# Side-chain swaps in an antibody Fv against copper resistance protein C

A loop phenylalanine offered an aromatic foothold in a largely polar site on copper resistance protein C from Pseudomonas syringae pv. tomato. All structures and binding effects described here were computed rather than measured.

Target: HPKLVSSTPAEGSEGAAPAKIELHFSENLVTQFSGAKLVMTAMPGMEHSPMAVKAAVSGGGDPKTMVITPASPLTAGTYKVDWRAVSSDTHPITGSVTFKVK

Starting Fv: VH: EVQLVQSGAEVKKPGSSVKVSCKASGGTFSDADISWVRQAPGQGLEWMGGIFLDLDKTNYAQKFQGRVTITADESTSTAYMELSSLRSEDTAVYYCARTPLDDAMLPDSWGQGTLVTVSS VL: NFMLTQPHSVSESPGKTVTISCTRSSGSFEGSLFYWYQQRPGSAPTTVIYRNNNLPSGVPDRFSGSIDSSSNSASLTISGLKTEDEADYYCQSLDLIAEESVFGGGTKLTVL

Predicted complex (target, then binder):
Amino acid sequence: HPKLVSSTPAEGSEGAAPAKIELHFSENLVTQFSGAKLVMTAMPGMEHSPMAVKAAVSGGGDPKTMVITPASPLTAGTYKVDWRAVSSDTHPITGSVTFKVK
Amino acid sequence: EVQLVQSGAEVKKPGSSVKVSCKASGGTFSDADISWVRQAPGQGLEWMGGIFLDLDKTNYAQKFQGRVTITADESTSTAYMELSSLRSEDTAVYYCARTPLDDAMLPDSWGQGTLVTVSS
Amino acid sequence: NFMLTQPHSVSESPGKTVTISCTRSSGSFEGSLFYWYQQRPGSAPTTVIYRNNNLPSGVPDRFSGSIDSSSNSASLTISGLKTEDEADYYCQSLDLIAEESVFGGGTKLTVL
């Protein structure tokens, strides 16, 4: 089963708006069945229902890497990446990464 | 339990387009694949493509690439299949099917089918 | 691209056992999943086997699925045949690596 090994931004981190979000997995991904969505869950001082953030999902050249590129620079707030990873073992695995942007 | 209800039968002329809807009720819409499968009269099943609703990601059979567009509207729990440049061989019953994207990947619901007749 | 070959028809008496084959023309079973569907006349298909050999809730346990990678084939076996099993049966191969989904041509099962 694929596992999330690391991400940039890291889980629970706070920092400047990233130009790209990278997810690094333990196994090669099946591209068609793997992907992610980016949502915003809070603005500074106010949590809200998840709001979709337009982003493109691509491979990173490395078959174990998923890259999420926001369509516009991320504003300050709390963001969550909901991902699905499928490898040649045919079992879908899901998870998330949460980070903050100052 | 999710139930899928499709739009009604259509009669179309060659060269036109058809858009078939597939409305889900009775469960979670967004955690599934919606696939489209057709069956010409007296023939077998043919996979056309699908949409992974959780990723808003489409896949198309090579035979239909460029002629088929699959979309979804989460606010109405409805998936759509549009087939363009219709020919007489596109006369078929068109089915939608739902597969939850959990470890089972069990196709658990099929729509009732939509007959599309293409004739001059 | 690959094809799935099924016999056009099979028949057998009530109480007996049938096996419907599904042979893949090319490629590896690695990253592939096989599904079986039952379709009665005028009705939408229903799933009788998923992920090679698993039985959905409500499908009688006299239905079973198997795969044989050495012959590049999948099989649906129905034991204790009943007249209600008379239907068309389709196999489907979902190839996650090749990103392809293909149905077999279908098999008409007649229960005499």
């Amino acid at each position: 089963h694929p596992k999330l090994v690391s991400s940039t931004p890291a889980e629970g981190s706070e920092g400047a708006a990233p130009a790209k979000i990278e997810l690094h997995f333990s196994e090669n991904l099946v591209t068609q069945f793997s992907g992610a969505k980016l949502v915003m869950t809070a603005m500074p001082g106010m949590e809200h229902s998840p709001m979709a953030v337009k982003a493109a999902v691509s491979g990173g050249g490395d078959p174990k890497t998923m890259v999420i590129t926001p369509a516009s620079p991320l504003t300050a707030g709390t963001y969550k990446v909901d991902w699905r990873a499928v490898s040649s073992d045919t079992h879908p695995i899901t998870g998330s990464v949460t980070f903050k942007v100052k | 339990e999710v139930q899928l209800v499709q739009s009604g039968a259509e009669v179309k002329k060659p060269g036109s387009s058809v858009k078939v809807s597939c409305k889900a009720s009775g469960g979670t819409f967004s955690d599934a694949d919606i696939s489209w499968v057709r069956q010409a009269p007296g023939q077998g099943l043919e996979w056309m493509g699908g949409i992974f609703l959780d990723l808003d990601k489409t896949n198309y059979a090579q035979k239909f690439q460029g002629r088929v567009t699959i979309t979804a509207d989460e606010s109405t729990s409805t998936a759509y299949m549009e087939l363009s440049s219709l020919r007489s061989e596109d006369t078929a019953v068109y089915y939608c099917a739902r597969t939850p994207l959990d470890d089972a990947m069990l196709p658990d619901s099929w729509g009732q089918g939509t007959l599309v007749t293409v004739s001059s | 691209n690959f094809m799935l070959t099924q016999p056009h028809s099979v028949s057998e008496s009530p109480g007996k056992t049938v096996t419907i084959s599904c042979t893949r023309s090319s490629g590896s079973f690695e990253g592939s999943l096989f599904y079986w569907y039952q379709q009665r006349p005028g009705s939408a298909p229903t799933t009788v086997i998923y992920r090679n050999n698993n039985l959905p809730s409500g499908v009688p346990d006299r239905f079973s699925g198997s795969i044989d990678s050495s012959s590049n084939s999948a099989s649906l076996t129905i034991s204790g045949l009943k007249t209600e099993d008379e239907a068309d049966y389709y196999c489907q191969s979902l190839d996650l690596i090749a990103e392809e989904s293909v149905f077999g041509g279908g098999t008409k099962l007649t229960v005499l």

Numbering is sequential along each chain, and residues without a chain label belong to the target. Each step modified the template, the best design up to that point.

## Step 1: heavy-chain F52I and L55I, light-chain E30G

In CDR-H2, heavy-chain Phe52 contacted Gln32, Phe33 and Arg84, and heavy-chain Leu55 lay against Gly35, Ala36 and Arg84. Light-chain Glu30 (CDR-L1) grazed Ser88. Upon these swaps, the complex was predicted to form far less readily. No reliable pose emerged to explain why.

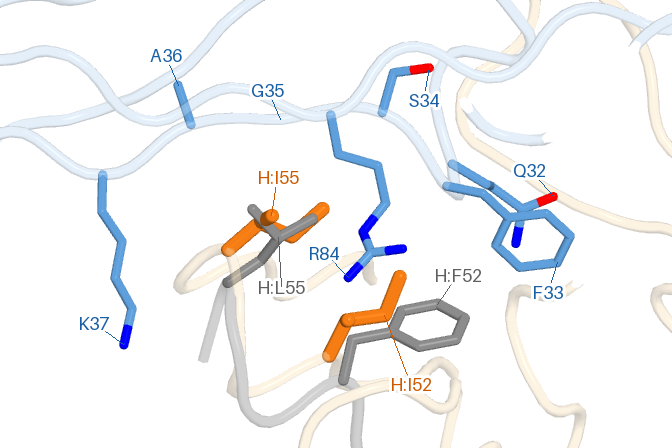
Heavy-chain L55I and F52I near target Phe33, Gly35 and Arg84, with old side chains gray, new ones orange and target residues blue. Dashes in these pictures mark polar contacts in a single prediction; some don't hold up in repeat predictions, and the text doesn't count them.

## Step 2: heavy-chain L55D, light-chain L33H

Heavy-chain Leu55 covered the Gly35–Ala36 strand, and light-chain Leu33 (CDR-L1) touched Thr90. According to the model, the pair likely diminished binding greatly. The pose was uncertain, but burying a charge against that strand may have been costly.

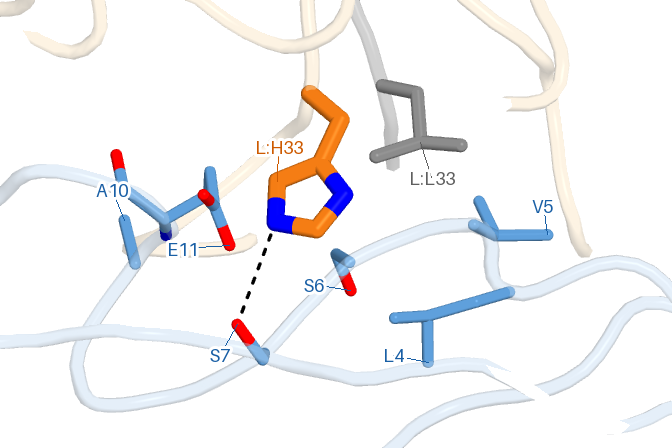
Light-chain L33H with target Leu4 to Ser7, the old binder overlaid on the new pose.

## Step 3: heavy-chain F52V, L53Y and K57S

Heavy-chain Phe52 touched Gln32, Phe33 and Arg84, heavy-chain Leu53 made a backbone hydrogen bond to Lys37, and heavy-chain Lys57 bonded to the Thr31, Gln32 and Ser34 backbones. With these swaps, predicted binding stayed put. In a shifted pose, heavy-chain Val52 touched Phe33, heavy-chain Ser57 met Gly35 and heavy-chain Tyr53 had no steady partner. A new salt bridge from heavy-chain Asp31 to Arg84 perhaps offset the lost bonds.

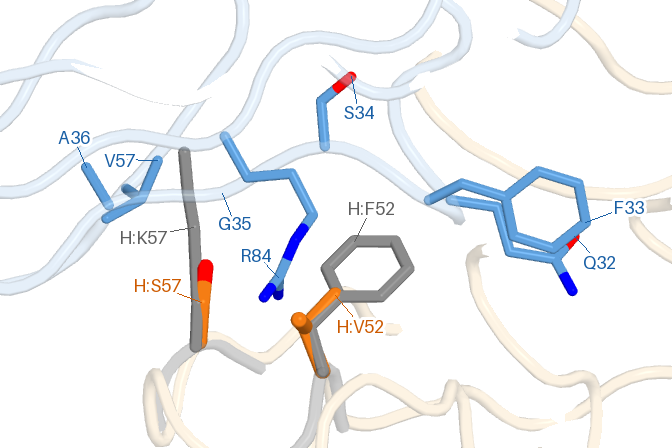
Heavy-chain K57S and F52V with target Gln32, Phe33 and Gly35, the old binder overlaid on the new pose.

## Step 4: heavy-chain D31E and L55V

Heavy-chain Asp31 (CDR-H1) lacked steady contacts, while heavy-chain Leu55 touched Gly35, Ala36 and Arg84. Predicted binding strength seemed higher than for the template, and both swaps were carried forward. Heavy-chain Val55 added Trp83, and heavy-chain Trp47 in the framework reached Phe33. Valine may have seated better on the strands, although heavy-chain Glu31, still unengaged, was not tested separately.

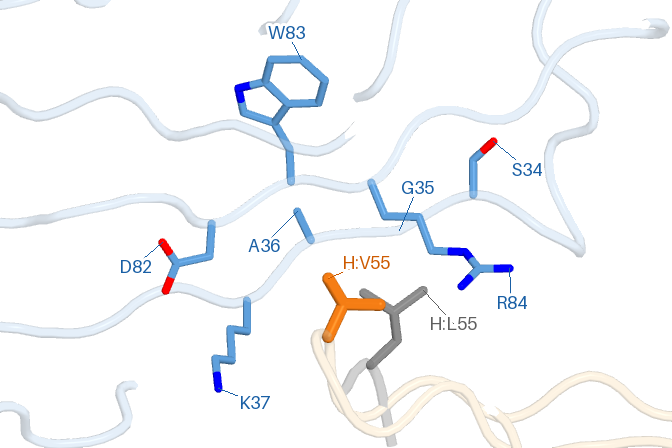
Heavy-chain L55V near target Gly35, Ala36, Trp83 and Arg84.

## Step 5: heavy-chain D54S, light-chain E99Q

Heavy-chain Asp54 (CDR-H2) made a backbone hydrogen bond to Lys37, and light-chain Glu99 (CDR-L3) bonded to the Thr31 and Gln32 backbones. The swaps kept modelled affinity essentially unchanged. Heavy-chain Ser54 lost the Lys37 bond, but light-chain Gln99 added one to Thr31 and heavy-chain Asp56 paired with Lys37, possibly an even trade.

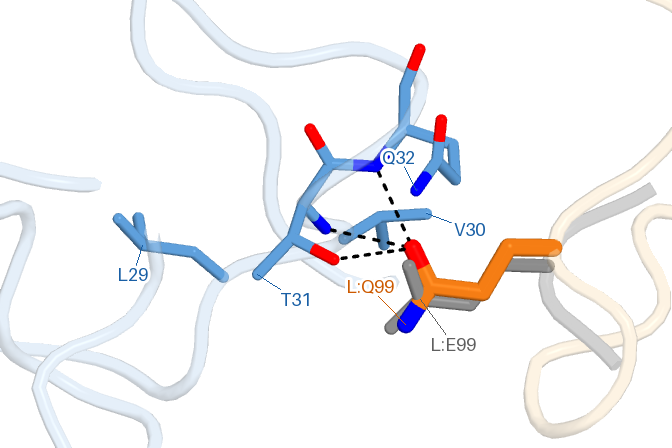
Light-chain E99Q beside target Leu29 to Gln32.

## Step 6: heavy-chain D33W, F52Y and L101F

Heavy-chain Asp33 (CDR-H1) formed a salt bridge with Arg84, heavy-chain Phe52 contacted Phe33 and Arg84, and heavy-chain Leu101 (CDR-H3) brushed Arg84 and Pro92. Upon these swaps, the modelled complex formed far less readily. No dependable pose remained. Removing the charge while adding bulk around Arg84 was a plausible cause.

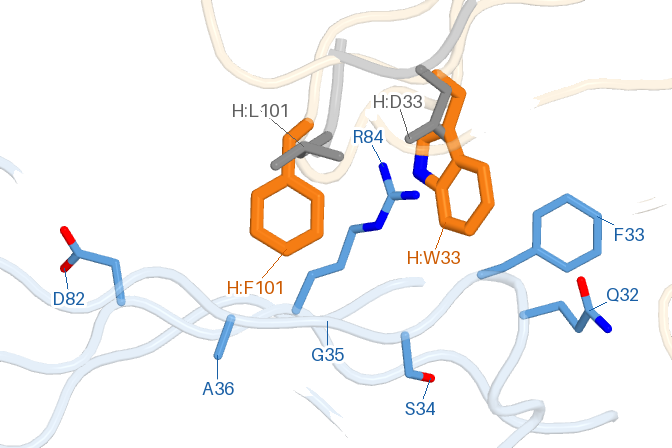
Heavy-chain L101F and D33W with target Phe33 and Arg84, the old binder overlaid on the new pose.

## Step 7: light-chain G31A and E99Q

Light-chain Gly31 (CDR-L1) skimmed Ser88, and light-chain Glu99 lay along Val30 to Gln32. From the model, the pair likely had no effect on binding. Light-chain Gln99 again gained a Thr31 bond, perhaps offset by packing lost elsewhere at Val30, Asp89 and Thr90. Light-chain Ala31 made no lasting contact.

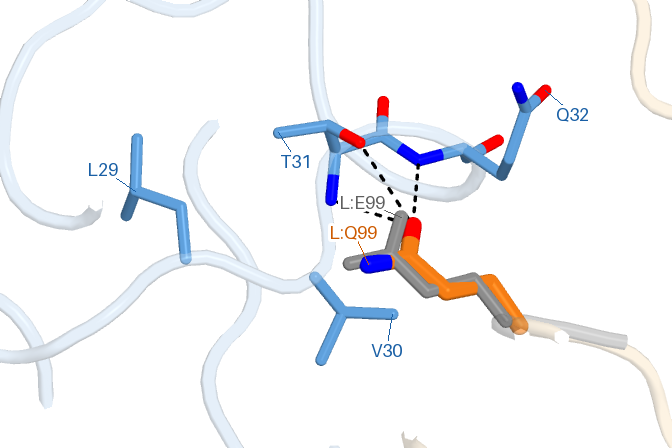
Light-chain E99Q near target Val30, Thr31 and Gln32.

## Step 8: heavy-chain D54I, V55I and M105L

Heavy-chain Asp54 bonded to Lys37, heavy-chain Val55 covered the strands, and heavy-chain Met105 (CDR-H3) touched Thr90. With these swaps, predicted binding went down. Heavy-chain Ile55 retained valine's partners, but heavy-chain Ile54 lost the Lys37 bond and heavy-chain Leu105 left Thr90, which may explain the decline.

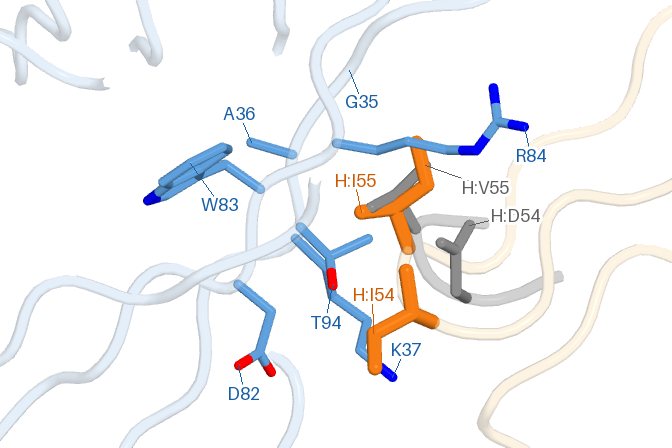
Heavy-chain V55I and D54I near target Ala36, Lys37 and Arg84.

## Step 9: heavy-chain F52D and V55Y, light-chain E99V

Heavy-chain Phe52 met Phe33 and Arg84, heavy-chain Val55 rested on the strands, and light-chain Glu99 held the Thr31–Gln32 backbone. Computed binding strength seemed far lower than for the template. No pose was trustworthy. Charge beside Phe33, crowding at the strands or loss of a polar side chain could each have contributed.

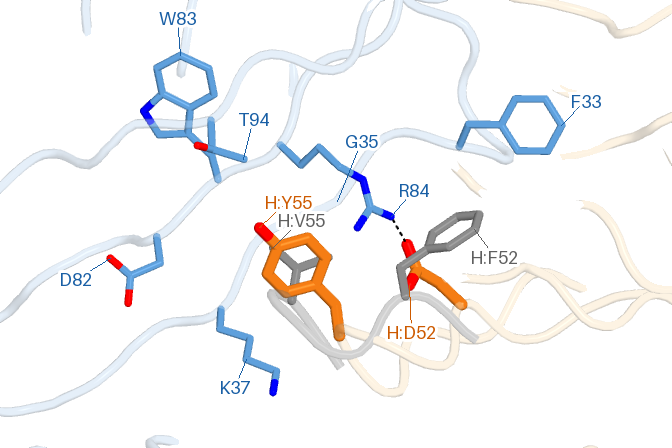
Heavy-chain V55Y and F52D near target Phe33, Gly35 and Arg84.

## Step 10: heavy-chain V55Q, light-chain L94W

Heavy-chain Val55 contacted Gly35, Ala36, Trp83 and Arg84, and light-chain Leu94 (CDR-L3) touched Val30 and Phe33. The swaps lowered predicted affinity. Heavy-chain Gln55 bonded to the Ala36 and Lys37 backbones but left Trp83 and Arg84, while light-chain Trp94 added Gln32. The pose shifted and heavy-chain Asp33 lost its salt bridge, probably outweighing the new bonds.

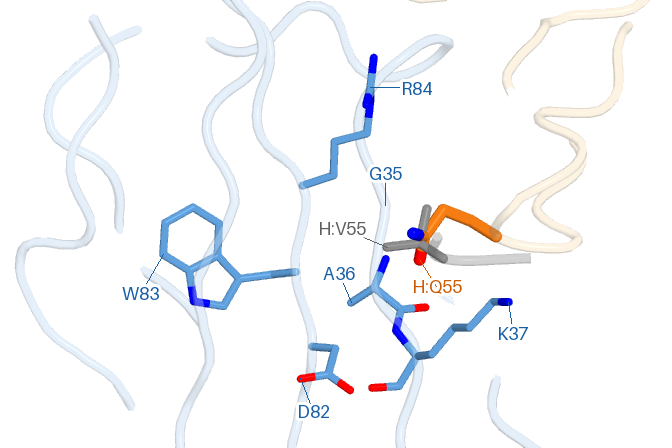
Heavy-chain V55Q near target Ala36, Lys37 and Arg84.

## Step 11: heavy-chain F52I, light-chain E99Q and S101I

Heavy-chain Phe52 touched Phe33 and Arg84, light-chain Glu99 lined Val30 to Gln32, and light-chain Ser101 (CDR-L3) had no steady partner. Upon these swaps, the complex was predicted to form more readily, and all three entered the template. Heavy-chain Ile52 kept both partners, light-chain Gln99 added its Thr31 bond, and light-chain Ile101 reached Phe33. Because the glutamine had brought no gain earlier, aliphatic packing around Phe33 seemed the likelier cause.

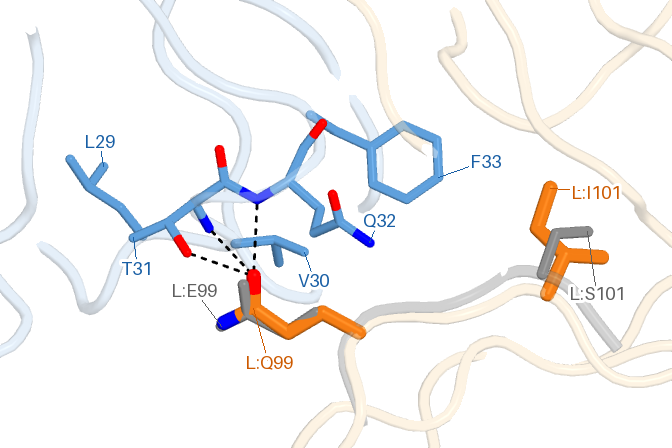
Light-chain E99Q and S101I beside target Leu29 to Phe33.

## Step 12: heavy-chain V55L and M105L

Heavy-chain Val55 now touched Gly35 and Ala36, and heavy-chain Met105 spanned Phe33 and Thr90. According to the model, the swaps likely left binding unaffected. Heavy-chain Leu55 gained Arg84, while heavy-chain Leu105 lost Phe33. Any advantage of valine apparently depended on its surroundings.

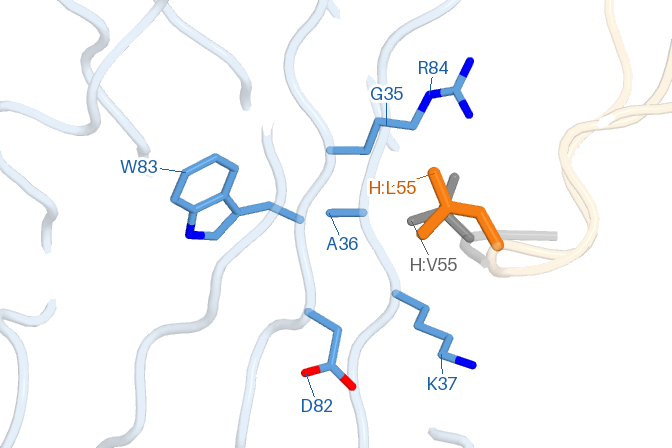
Heavy-chain V55L near target Gly35, Ala36 and Arg84.

## Step 13: heavy-chain D54S, light-chain G31S

Heavy-chain Asp54 bonded to Lys37, and light-chain Gly31 was unengaged. With two serines introduced, modelled binding stayed put. Light-chain Ser31 remained free and heavy-chain Ser54 kept the backbone bond, suggesting that the carboxylate was dispensable.

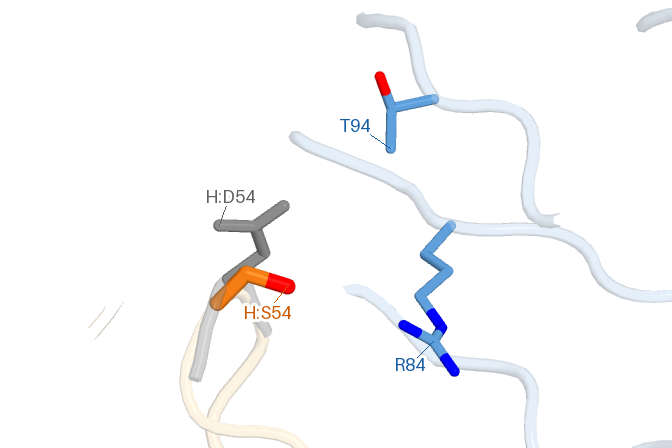
Heavy-chain D54S near target Arg84 and Thr94.

## Step 14: heavy-chain V55L and M105F, light-chain Q99E

Heavy-chain Val55 covered Gly35 and Ala36, heavy-chain Met105 touched Phe33 and Thr90, and light-chain Gln99 bonded to Thr31 and Gln32. Predicted binding strength seemed level with the template. Heavy-chain Leu55 added Arg84, heavy-chain Phe105 kept both partners and light-chain Glu99 still held the target backbone, so the replacements were probably near equivalents.

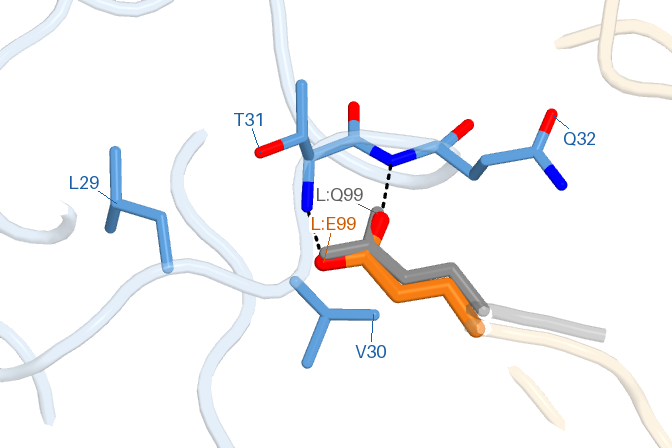
Light-chain Q99E beside target Leu29 to Gln32.

## Step 15: heavy-chain K57L, light-chain R51Q and Q99D

Hydrogen bonds joined heavy-chain Lys57 to Thr31 and Ser34, light-chain Arg51 (CDR-L2) to Thr90, and light-chain Gln99 to Thr31 and Gln32. The swaps sharply lowered computed affinity. No credible pose was found, perhaps because three polar anchors were shortened or removed together.

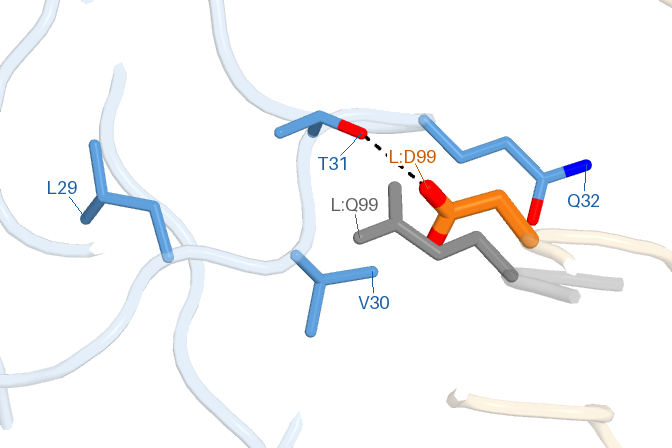
Light-chain Q99D with target Leu29 to Gln32.

## Step 16: heavy-chain T99S, light-chain S32T

Heavy-chain Thr99 (CDR-H3) had no steady partner, and light-chain Ser32 (CDR-L1) grazed Ser88 and Thr90. Upon these swaps, the modelled complex formed about as readily. Neither new residue engaged the target, consistent with peripheral roles.

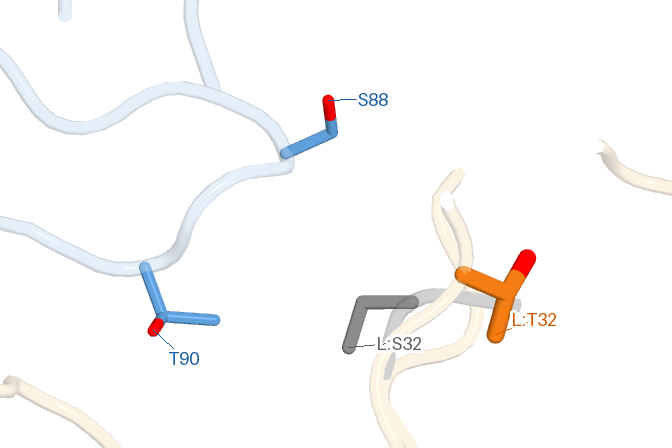
Light-chain S32T near target Ser88 and Thr90.

## Step 17: heavy-chain K57T, light-chain Q99E

Heavy-chain Lys57 bonded to the Thr31 and Ser34 backbones, and light-chain Gln99 to Thr31 and Gln32. From the model, the pair likely had no effect on binding. Heavy-chain Thr57 only brushed Ser34 to Ala36, while light-chain Glu99 kept the backbone bonds. The lysine therefore appeared nonessential.

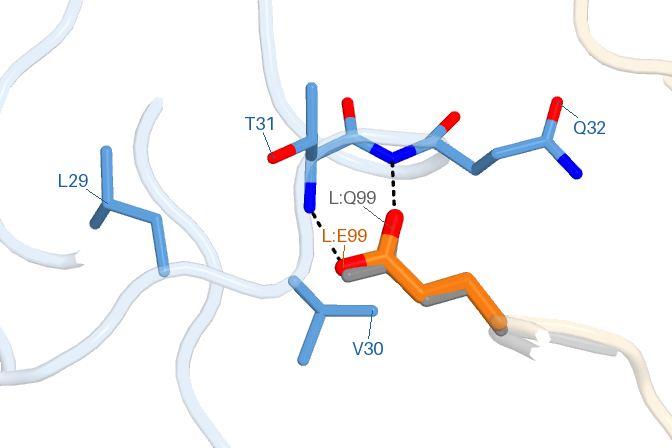
Light-chain Q99E near target Val30, Thr31 and Gln32.

## Step 18: heavy-chain D54S and M105V, light-chain L33Y

Heavy-chain Asp54 bonded to Lys37, heavy-chain Met105 contacted Phe33 and Thr90, and light-chain Leu33 touched Asp89. With these swaps, predicted binding went up, and the variant became the template. All three positions kept their partners, and light-chain Ser32 gained a bond to the Ser88 backbone as heavy-chain Tyr60 lost one to Gln32. These contacts did not clearly explain the gain.

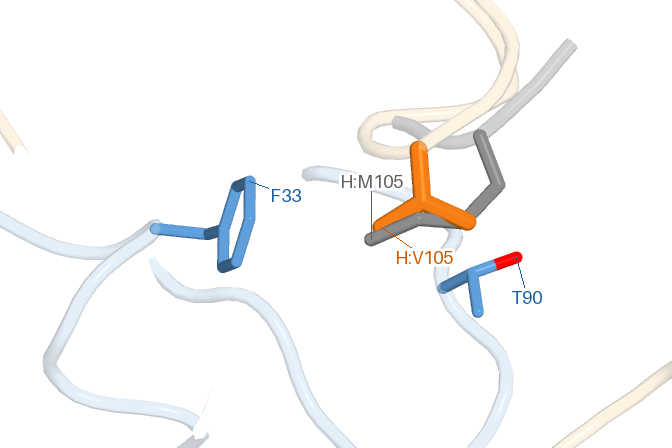
Heavy-chain M105V near target Phe33 and Thr90.

## Step 19: heavy-chain T99S and L101P, light-chain S32T

Heavy-chain Thr99 was unengaged, heavy-chain Leu101 skimmed Pro92, and light-chain Ser32 bonded to Ser88. Computed binding strength seemed level with the template. Heavy-chain Ser99 stayed free and heavy-chain Pro101 still grazed Pro92. Light-chain Thr32 lost the Ser88 bond, which apparently mattered little or was offset by a new salt bridge from heavy-chain Asp56 to Lys37.

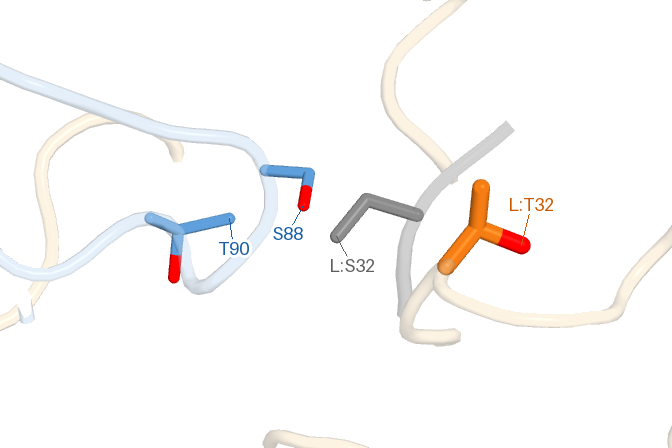
Light-chain S32T beside target Ser88 and Thr90.

## The swaps carried forward

The step 18 design was the best overall and was predicted to bind far better than the start, with a confidently modelled interface. It carried heavy-chain D31E, F52I, D54S, L55V and M105V, and light-chain L33Y, E99Q and S101I.

Final Fv: VH: EVQLVQSGAEVKKPGSSVKVSCKASGGTFSEADISWVRQAPGQGLEWMGGIILSVDKTNYAQKFQGRVTITADESTSTAYMELSSLRSEDTAVYYCARTPLDDAVLPDSWGQGTLVTVSS VL: NFMLTQPHSVSESPGKTVTISCTRSSGSFEGSYFYWYQQRPGSAPTTVIYRNNNLPSGVPDRFSGSIDSSSNSASLTISGLKTEDEADYYCQSLDLIAQEIVFGGGTKLTVL

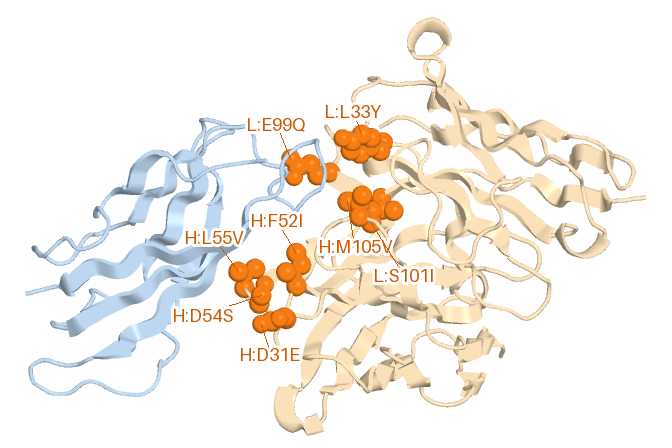
The final complex, with the target pale blue, the binder pale orange and side chains differing from the start as orange spheres.

The predictions favored a hydrophobic collar around Phe33, built from heavy-chain Trp47, Ile52 and Val105 and light-chain Leu94 and Ile101. On the adjacent strands, they favored valine or leucine at heavy-chain position 55 and an acidic partner for Arg84 at heavy-chain position 33. The Thr31–Gln32 backbone suited glutamine or glutamate at light-chain position 99, while Thr90 took hydrogen bonds from heavy-chain Asp103 and light-chain Tyr35 and Arg51.

Because swaps always came in groups, the choices to avoid remained inferences. Predicted binding fell in designs with isoleucine or a charged, polar or aromatic residue at heavy-chain position 55, aspartate or tyrosine at heavy-chain position 52, added aromatic bulk around Arg84, or several polar anchors replaced at once.